Mutating a minibinder against a cyclic nucleotide-binding domain protein

The target is a cyclic nucleotide-binding domain-containing protein from a Verrucomicrobiota bacterium, or possibly one domain of it. Its site is mostly helical and rich in hydrophobic side chains, with smaller contributions from a strand and from loops.

Target sequence: MSIFDGLGDGELRKIARLFTQKLFRPGEKVFAKGDPGSEAYVVMRGQIEIHLDENSLPIASVGSGQIFGELAFLDGSPRAACAVASQASILLVIQRPAFIDLVQREPHLGMVILRNIALELSSRLRRTNTAFIAIKK

Starting binder, 85 residues: NKEELLEEFAEVFATKFERLPKQARIIIEKAEEIAKKHNDEETRALGSSIISMVKQAAAQVADLYSDWKEFFKKLADDDDDDDDD

A model of the two together, with the target as the first chain:
Amino acid sequence: MSIFDGLGDGELRKIARLFTQKLFRPGEKVFAKGDPGSEAYVVMRGQIEIHLDENSLPIASVGSGQIFGELAFLDGSPRAACAVASQASILLVIQRPAFIDLVQREPHLGMVILRNIALELSSRLRRTNTAFIAIKK
Amino acid sequence: NKEELLEEFAEVFATKFERLPKQARIIIEKAEEIAKKHNDEETRALGSSIISMVKQAAAQVADLYSDWKEFFKKLADDDDDDDDD
């Protein structure tokens, strides 16, 4: 499900201006655990793996249209995990001040983005629950 | 190594369950912040919907977390009997 769901063309243009594009090579780190960070990322193309520690198994895989780094972006806390590009990737990057400015000027758009983050959390819960039920059987 | 993989899977699942309540709280606080500053009905209604959805997800996590921990503990204990004697 895309983080931009529920937005018309004019609204998408307003939000698109808040993002910059960054390219990552396979194996390149996007951020490390403990880093200060105030940006969120949307995968435009490629694949990002989230690891609790650099040498651990991935705890999540993030593909096209999905967001990551949103919690440090929302609350300003240090990164709780490592993010690494597993393929050549194109990421859209939004800075926290740009989001705060959007909320002040277009609060409905800020809330739609927040709803789509919440839908992603709910989807992660459903996937985890489904996996747990399958393992129990 | 089978035991090592089981421990890593258990750690990954524990990490996901431990993070979900914090994730929920952050989203709720942000929705409340936006709704408090802006009085239009559409923004307030959307905020209430977000809060309700996230609270329901967080409530489910507490029940599942206890069951999940017990399941993986039992699975790890049962697999220890496969050691070569």

The binder meets the target with two helices and a loop. Every structure and effect here comes from computational prediction, and nothing is measured in the lab. Mutations are always in the binder, and each mutant is built on and compared with the best design so far.

K30Y, H38M and L46V together rank worse than the start. Originally, K30 in helix 1 rests on target L74 and L114, near the like charge of R96. H38 in the loop hydrogen-bonds to the backbone of target V103, and L46 in helix 2 meets target M111, V112 and R115. The mutant cannot be placed reliably, but losing the histidine's bond or shortening the leucine may outweigh any relief of charge repulsion.

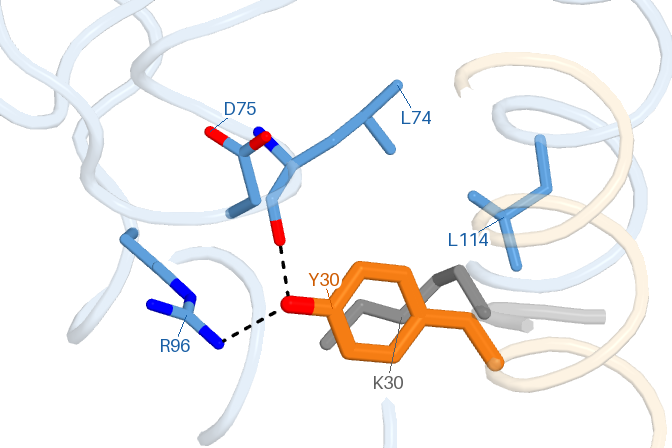
K30Y is shown with the old side chain in gray, the new one in orange, and target L74, D75, R96 and L114 in blue. Throughout, dashed lines are the polar contacts of just the one model drawn; the description keeps to bonds found in a majority of the models.

With V54R, L64Y and F71W, all in helix 2, predicted affinity is much lower. V54 grazes target A118 and L121, L64 meets target N129, and F71 lies against target F132, I135 and K136. All three replacements are larger, and arginine brings charge toward a nonpolar patch. Either could hurt, though the new arrangement is uncertain.

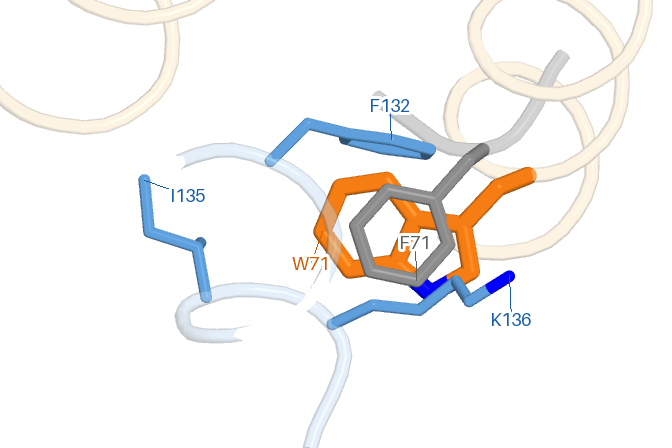
F71W is shown beside target F132, I135 and K136.

Q23W, L46Y and Q60I are predicted to be strongly deleterious as a set. Q23 lies against target L71 and L121, Q60 against target L125, and L46 against the patch around target M111. More hydrophobic side chains might seem to suit these neighbors, but no dependable complex emerges, perhaps because the rings do not fit.

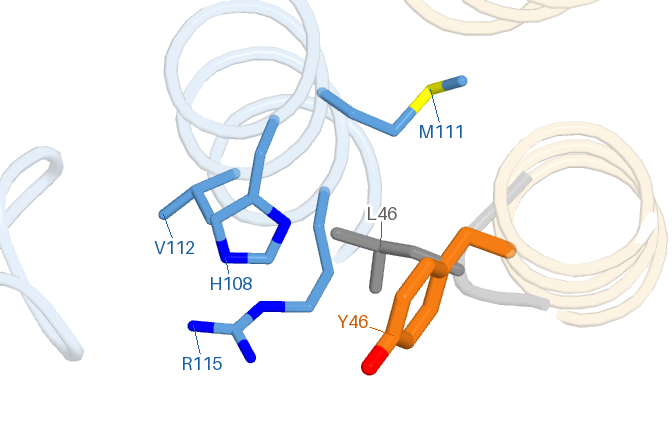
L46Y is laid onto the earlier design's pose, near target H108, M111, V112 and R115.

The mutant with K2Y and V61T ranks better. Position 2 has no lasting target contact before or after. T61 in helix 2 keeps valine's contact with target L125 and adds a hydrogen bond to target N129, while binder T43 gains a contact with target M111. Threonine offers a hydroxyl on a valine-like shape, a plausible cause that is not tested alone. Both mutations are carried forward.

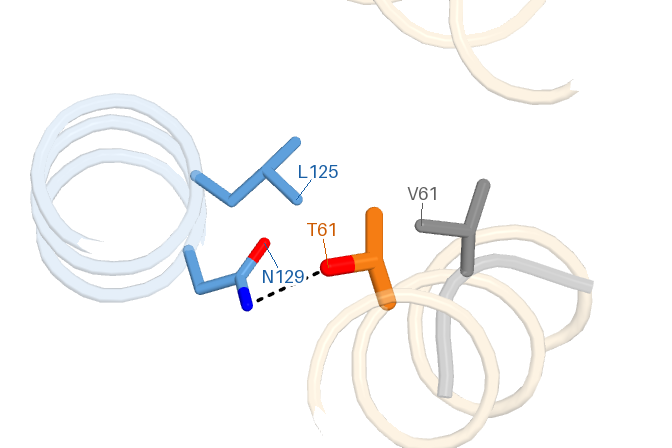
V61T is shown with target L125 and N129.

I26M, G47I and L64H make the design much less likely to bind, by the model. I26 sits against target L71, L74 and D75, G47 only brushes target M111, and L64 contacts target N129. Replacing glycine with a branched side chain could hold helix 2 away from the target, but there is no trustworthy pose to confirm this.

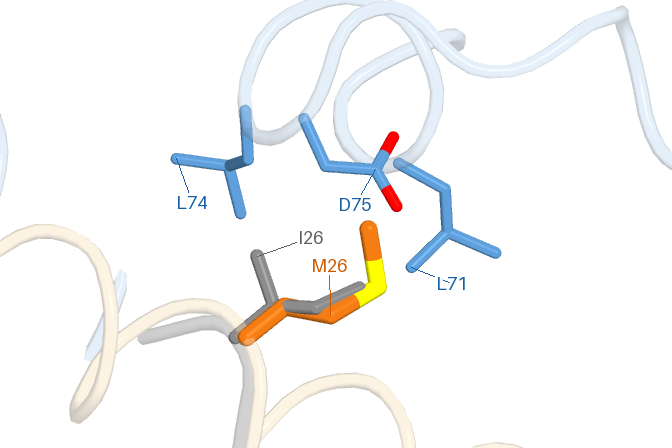
I26M is shown with target L71, L74 and D75.

Combining E8R, D67L and F71Y lowers predicted affinity. R8 makes fuller contact with target L57 than glutamate does. However, L67 loses aspartate's contact with target F132, Y71 only skims target K136, and the bond from binder T61 to target N129 disappears. The losses along helix 2 seem to outweigh the gain on helix 1.

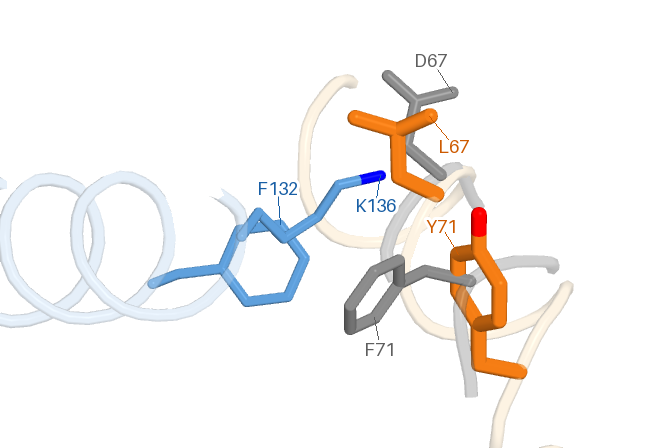
F71Y and D67L are shown near target F132 and K136, with the old binder laid onto the new pose.

M53I alone is predicted to be beneficial. In helix 2, both side chains lie against target A118 and L119, and binder L46 loses its contacts with target V112 and R115, so the contacts do not explain the gain. The less flexible isoleucine may fit this nonpolar surface more readily. M53I joins the best design so far.

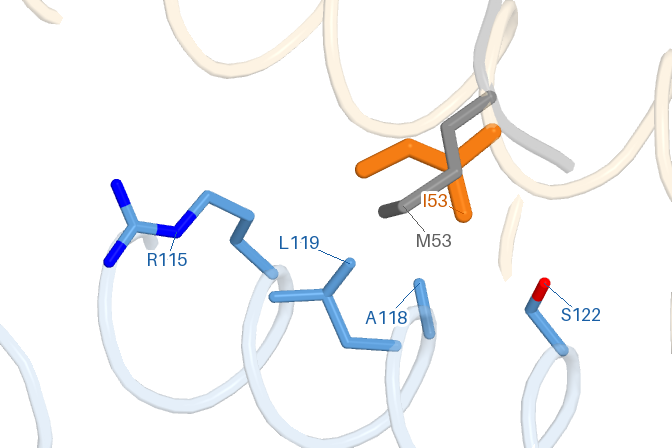
M53I is shown with target R115, A118, L119 and S122.

K16L, R19M and L20Y, all in helix 1, rank worse. K16 hydrogen-bonds to target T128 and to the backbone of target I59, whereas leucine touches both without bonding. M19 loses arginine's contact with target I59, and binder E8 leaves target L57. Y20 reaches target L121 as well as L125, and binder F13 and A31 gain contacts, but the added packing apparently cannot make up for the losses.

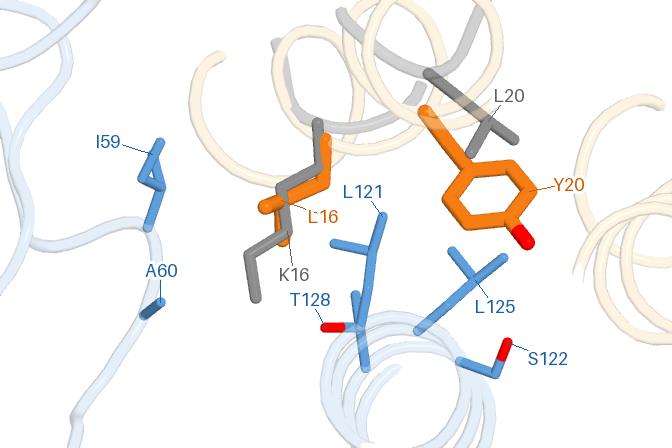
K16L and L20Y are shown with target residues including I59, L121, L125 and T128.

For E42N with L64M, predicted affinity is far lower. E42 makes only glancing contact with target H108 at this stage, while L64 rests on target N129 and I133. The mutant has no reliable placement, and the old contacts do not explain so large an effect from modest substitutions.

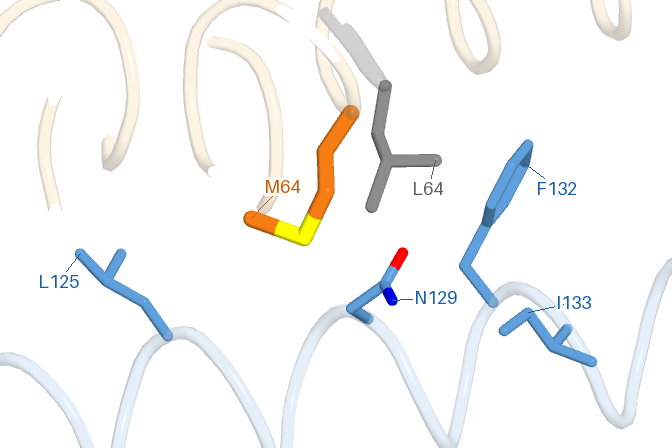
L64M is shown with target L125, N129, F132 and I133.

The pair E29K and W68F is predicted to be deleterious. Position 29 has no persistent target contact in either form, and either ring at 68 lies against target F132. The contacts leave the result unexplained, although reversing a charge could affect the binder's own helix or its longer-range electrostatics.

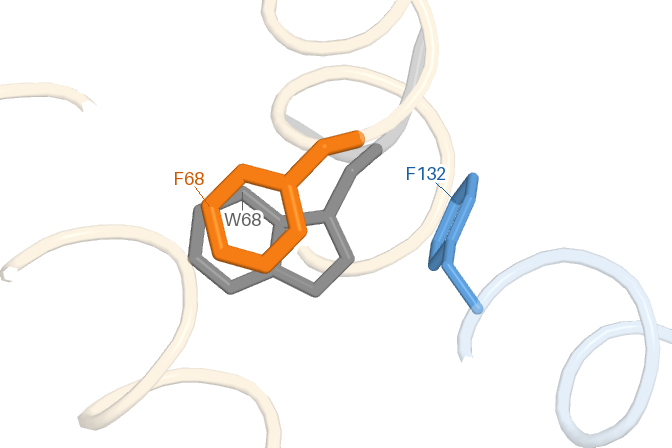
W68F is shown beside target F132.

L46F by itself ranks far worse. Leucine here contacts target M111, and with phenylalanine the model cannot settle on a bound arrangement. This single mutation suggests that the space between helix 2 and the target suits a branched aliphatic side chain better than a rigid ring, in keeping with the earlier mutant containing L46Y.

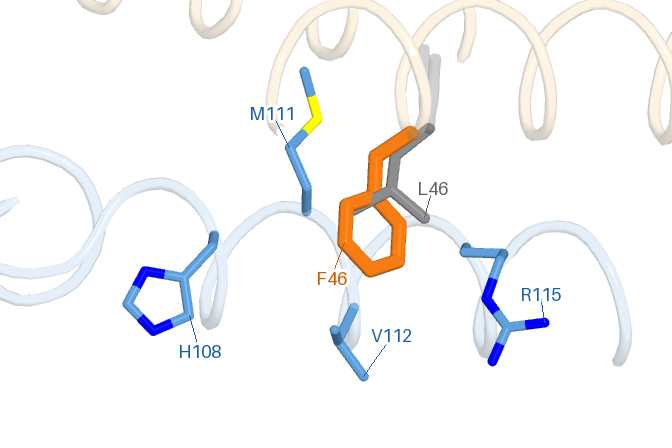
L46F is shown with target H108, M111, V112 and R115.

K30N with L46F is much less likely to bind, by the model. In the best design so far, K30 hydrogen-bonds to the backbone of target L74 and lies along target L74 and L114. Asparagine may be too short to do the same, but the pose is uncertain and L46F alone could account for the drop.

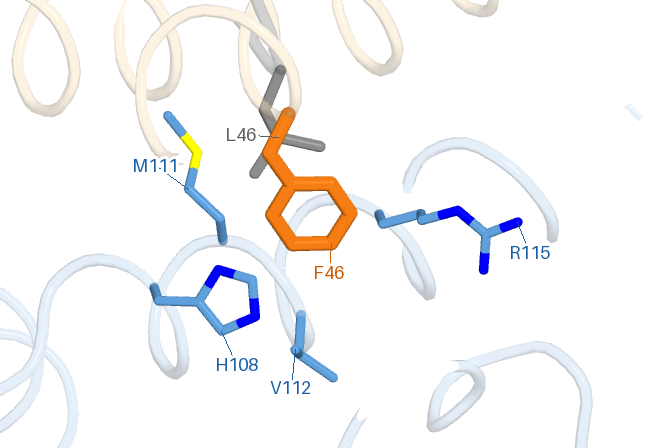
This mutant's L46F is shown near target H108, M111, V112 and R115.

A57I alone gives much lower predicted affinity. A57 in helix 2 faces target S122, and isoleucine also reaches target L121. Binder I27, A31 and L46 gain contacts, but I26 leaves target L71, V54 leaves target A118, and T61 loses its bond to target N129. The larger side chain probably acts as a wedge, shifting the interface around it.

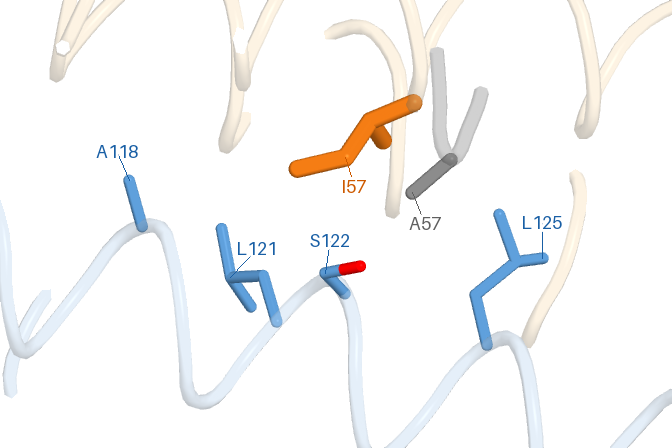
A57I is shown with target A118, L121, S122 and L125.

E8L, L20I and K30N together rank far worse. E8 contacts target L57, L20 contacts target L125, and K30 bonds to the backbone of target L74. No convincing complex is predicted. K30N appears here without L46F, which adds to the suspicion that the long lysine matters without isolating its role.

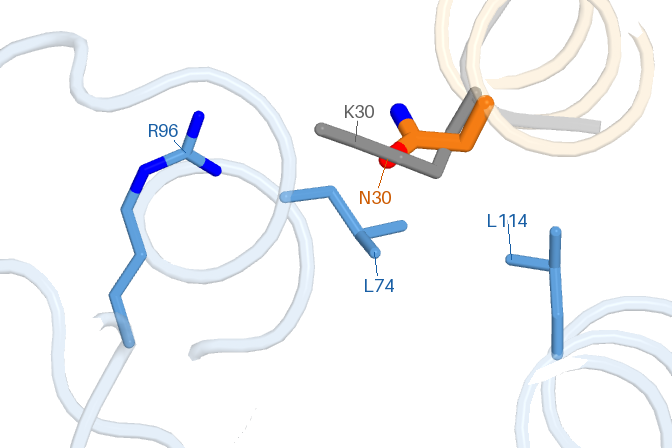
K30N is shown with target L74, R96 and L114.

F9Y with I50W is predicted to be strongly deleterious. F9 sits among target A131, F132 and I135, and I50 among target M111, L114 and R115. The mutant's placement is unreliable, but a hydroxyl may be unwelcome in the first patch and an indole too large for the second.

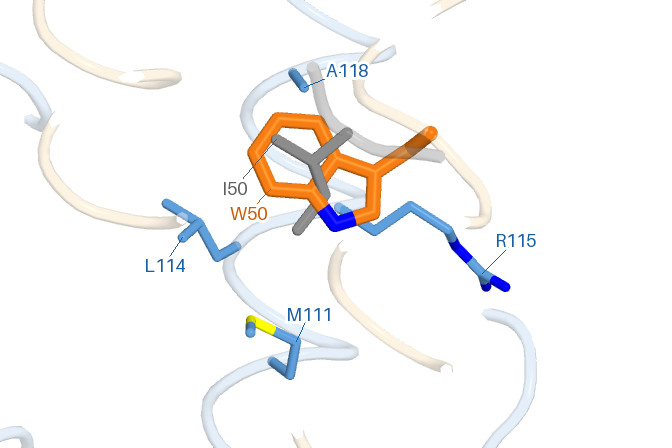
I50W is laid onto the earlier design's pose, near target M111, L114, R115 and A118.

With V12I, I26L and L46F, predicted affinity is far lower. V12 touches target I59, I26 touches target L71, L74 and D75, and L46 touches target M111. The bound geometry is again unresolved. Since L46F scores so poorly alone, little can be inferred about its two conservative companions.

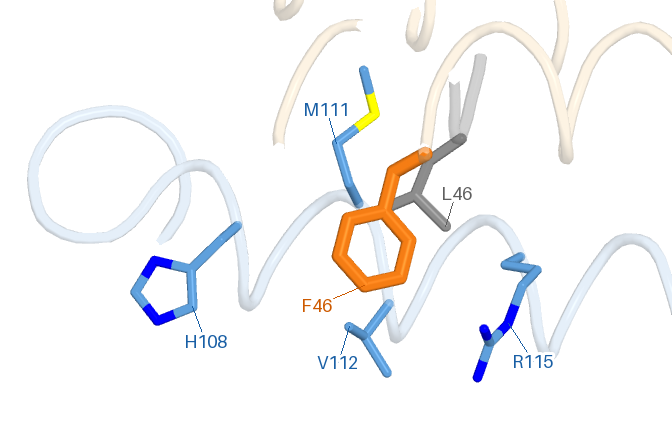
L46F is drawn among target H108, M111, V112 and R115.

L5Y, I50V and W68F together rank far better. Y5 in helix 1 reaches target I135, where leucine has no stable target contact. V50 keeps isoleucine's contacts with target M111, L114 and R115, and F68 stays against target F132. Binder L46 regains target V112, while R19 loses target I59. The new aromatic contact and a closer fit around the smaller valine are plausible causes, though neither is isolated. W68F occurs in both a worse and a better mutant, so its own effect is unknown. All three are kept.

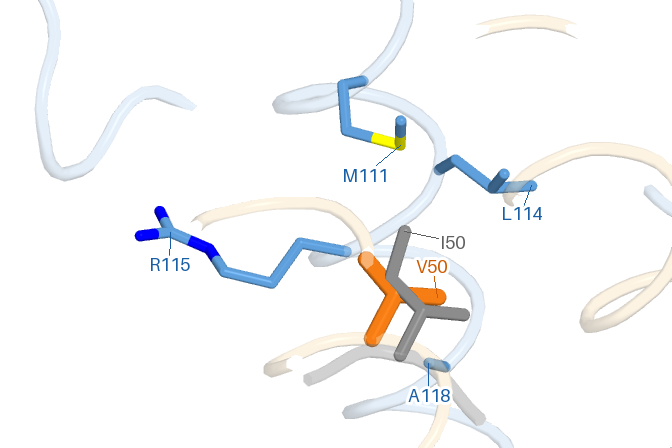
I50V is shown with target M111, L114, R115 and A118.

The best design overall carries K2Y, L5Y, I50V, M53I, V61T and W68F. It ranks far better than the start, and its interface is predicted with confidence.

Final sequence: NYEEYLEEFAEVFATKFERLPKQARIIIEKAEEIAKKHNDEETRALGSSVISIVKQAAAQTADLYSDFKEFFKKLADDDDDDDDD

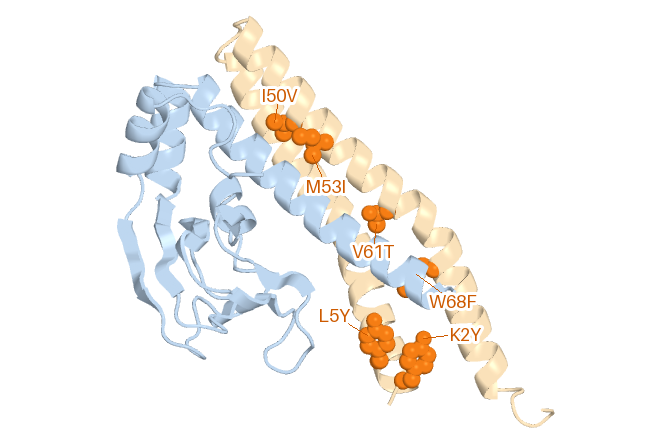
The whole final complex shows the target in pale blue, the binder in pale orange, and the side chains that differ from the start as orange spheres.

Against this target, the predictions favor compact aliphatic side chains where helix 2 follows target M111 to S122: leucine at 46, valine at 50 and 54, isoleucine at 53 and alanine at 57. Single mutations support the choices at 46, 53 and 57, while the rest of this advice rests on combined mutations and modelled contacts. Binder I26, I27 and I34 extend the hydrophobic face along helix 1. Aromatic rings are accommodated around target F132 and I135, where binder Y5, F9, F13, F68, F71 and F72 gather.

The favored design also keeps specific polar partners: K16 for target T128 and the I59 backbone, H38 for the target V103 backbone, T61 for target N129, and D67 for a salt bridge with target K136. The predictions argue most clearly against a ring at 46 and isoleucine's bulk at 57. More tentatively, they argue against large residues at 47, 50 and 54, and against replacing K16, K30 or L64. Added contact is not favored when it comes at the cost of the existing fit and hydrogen bonds.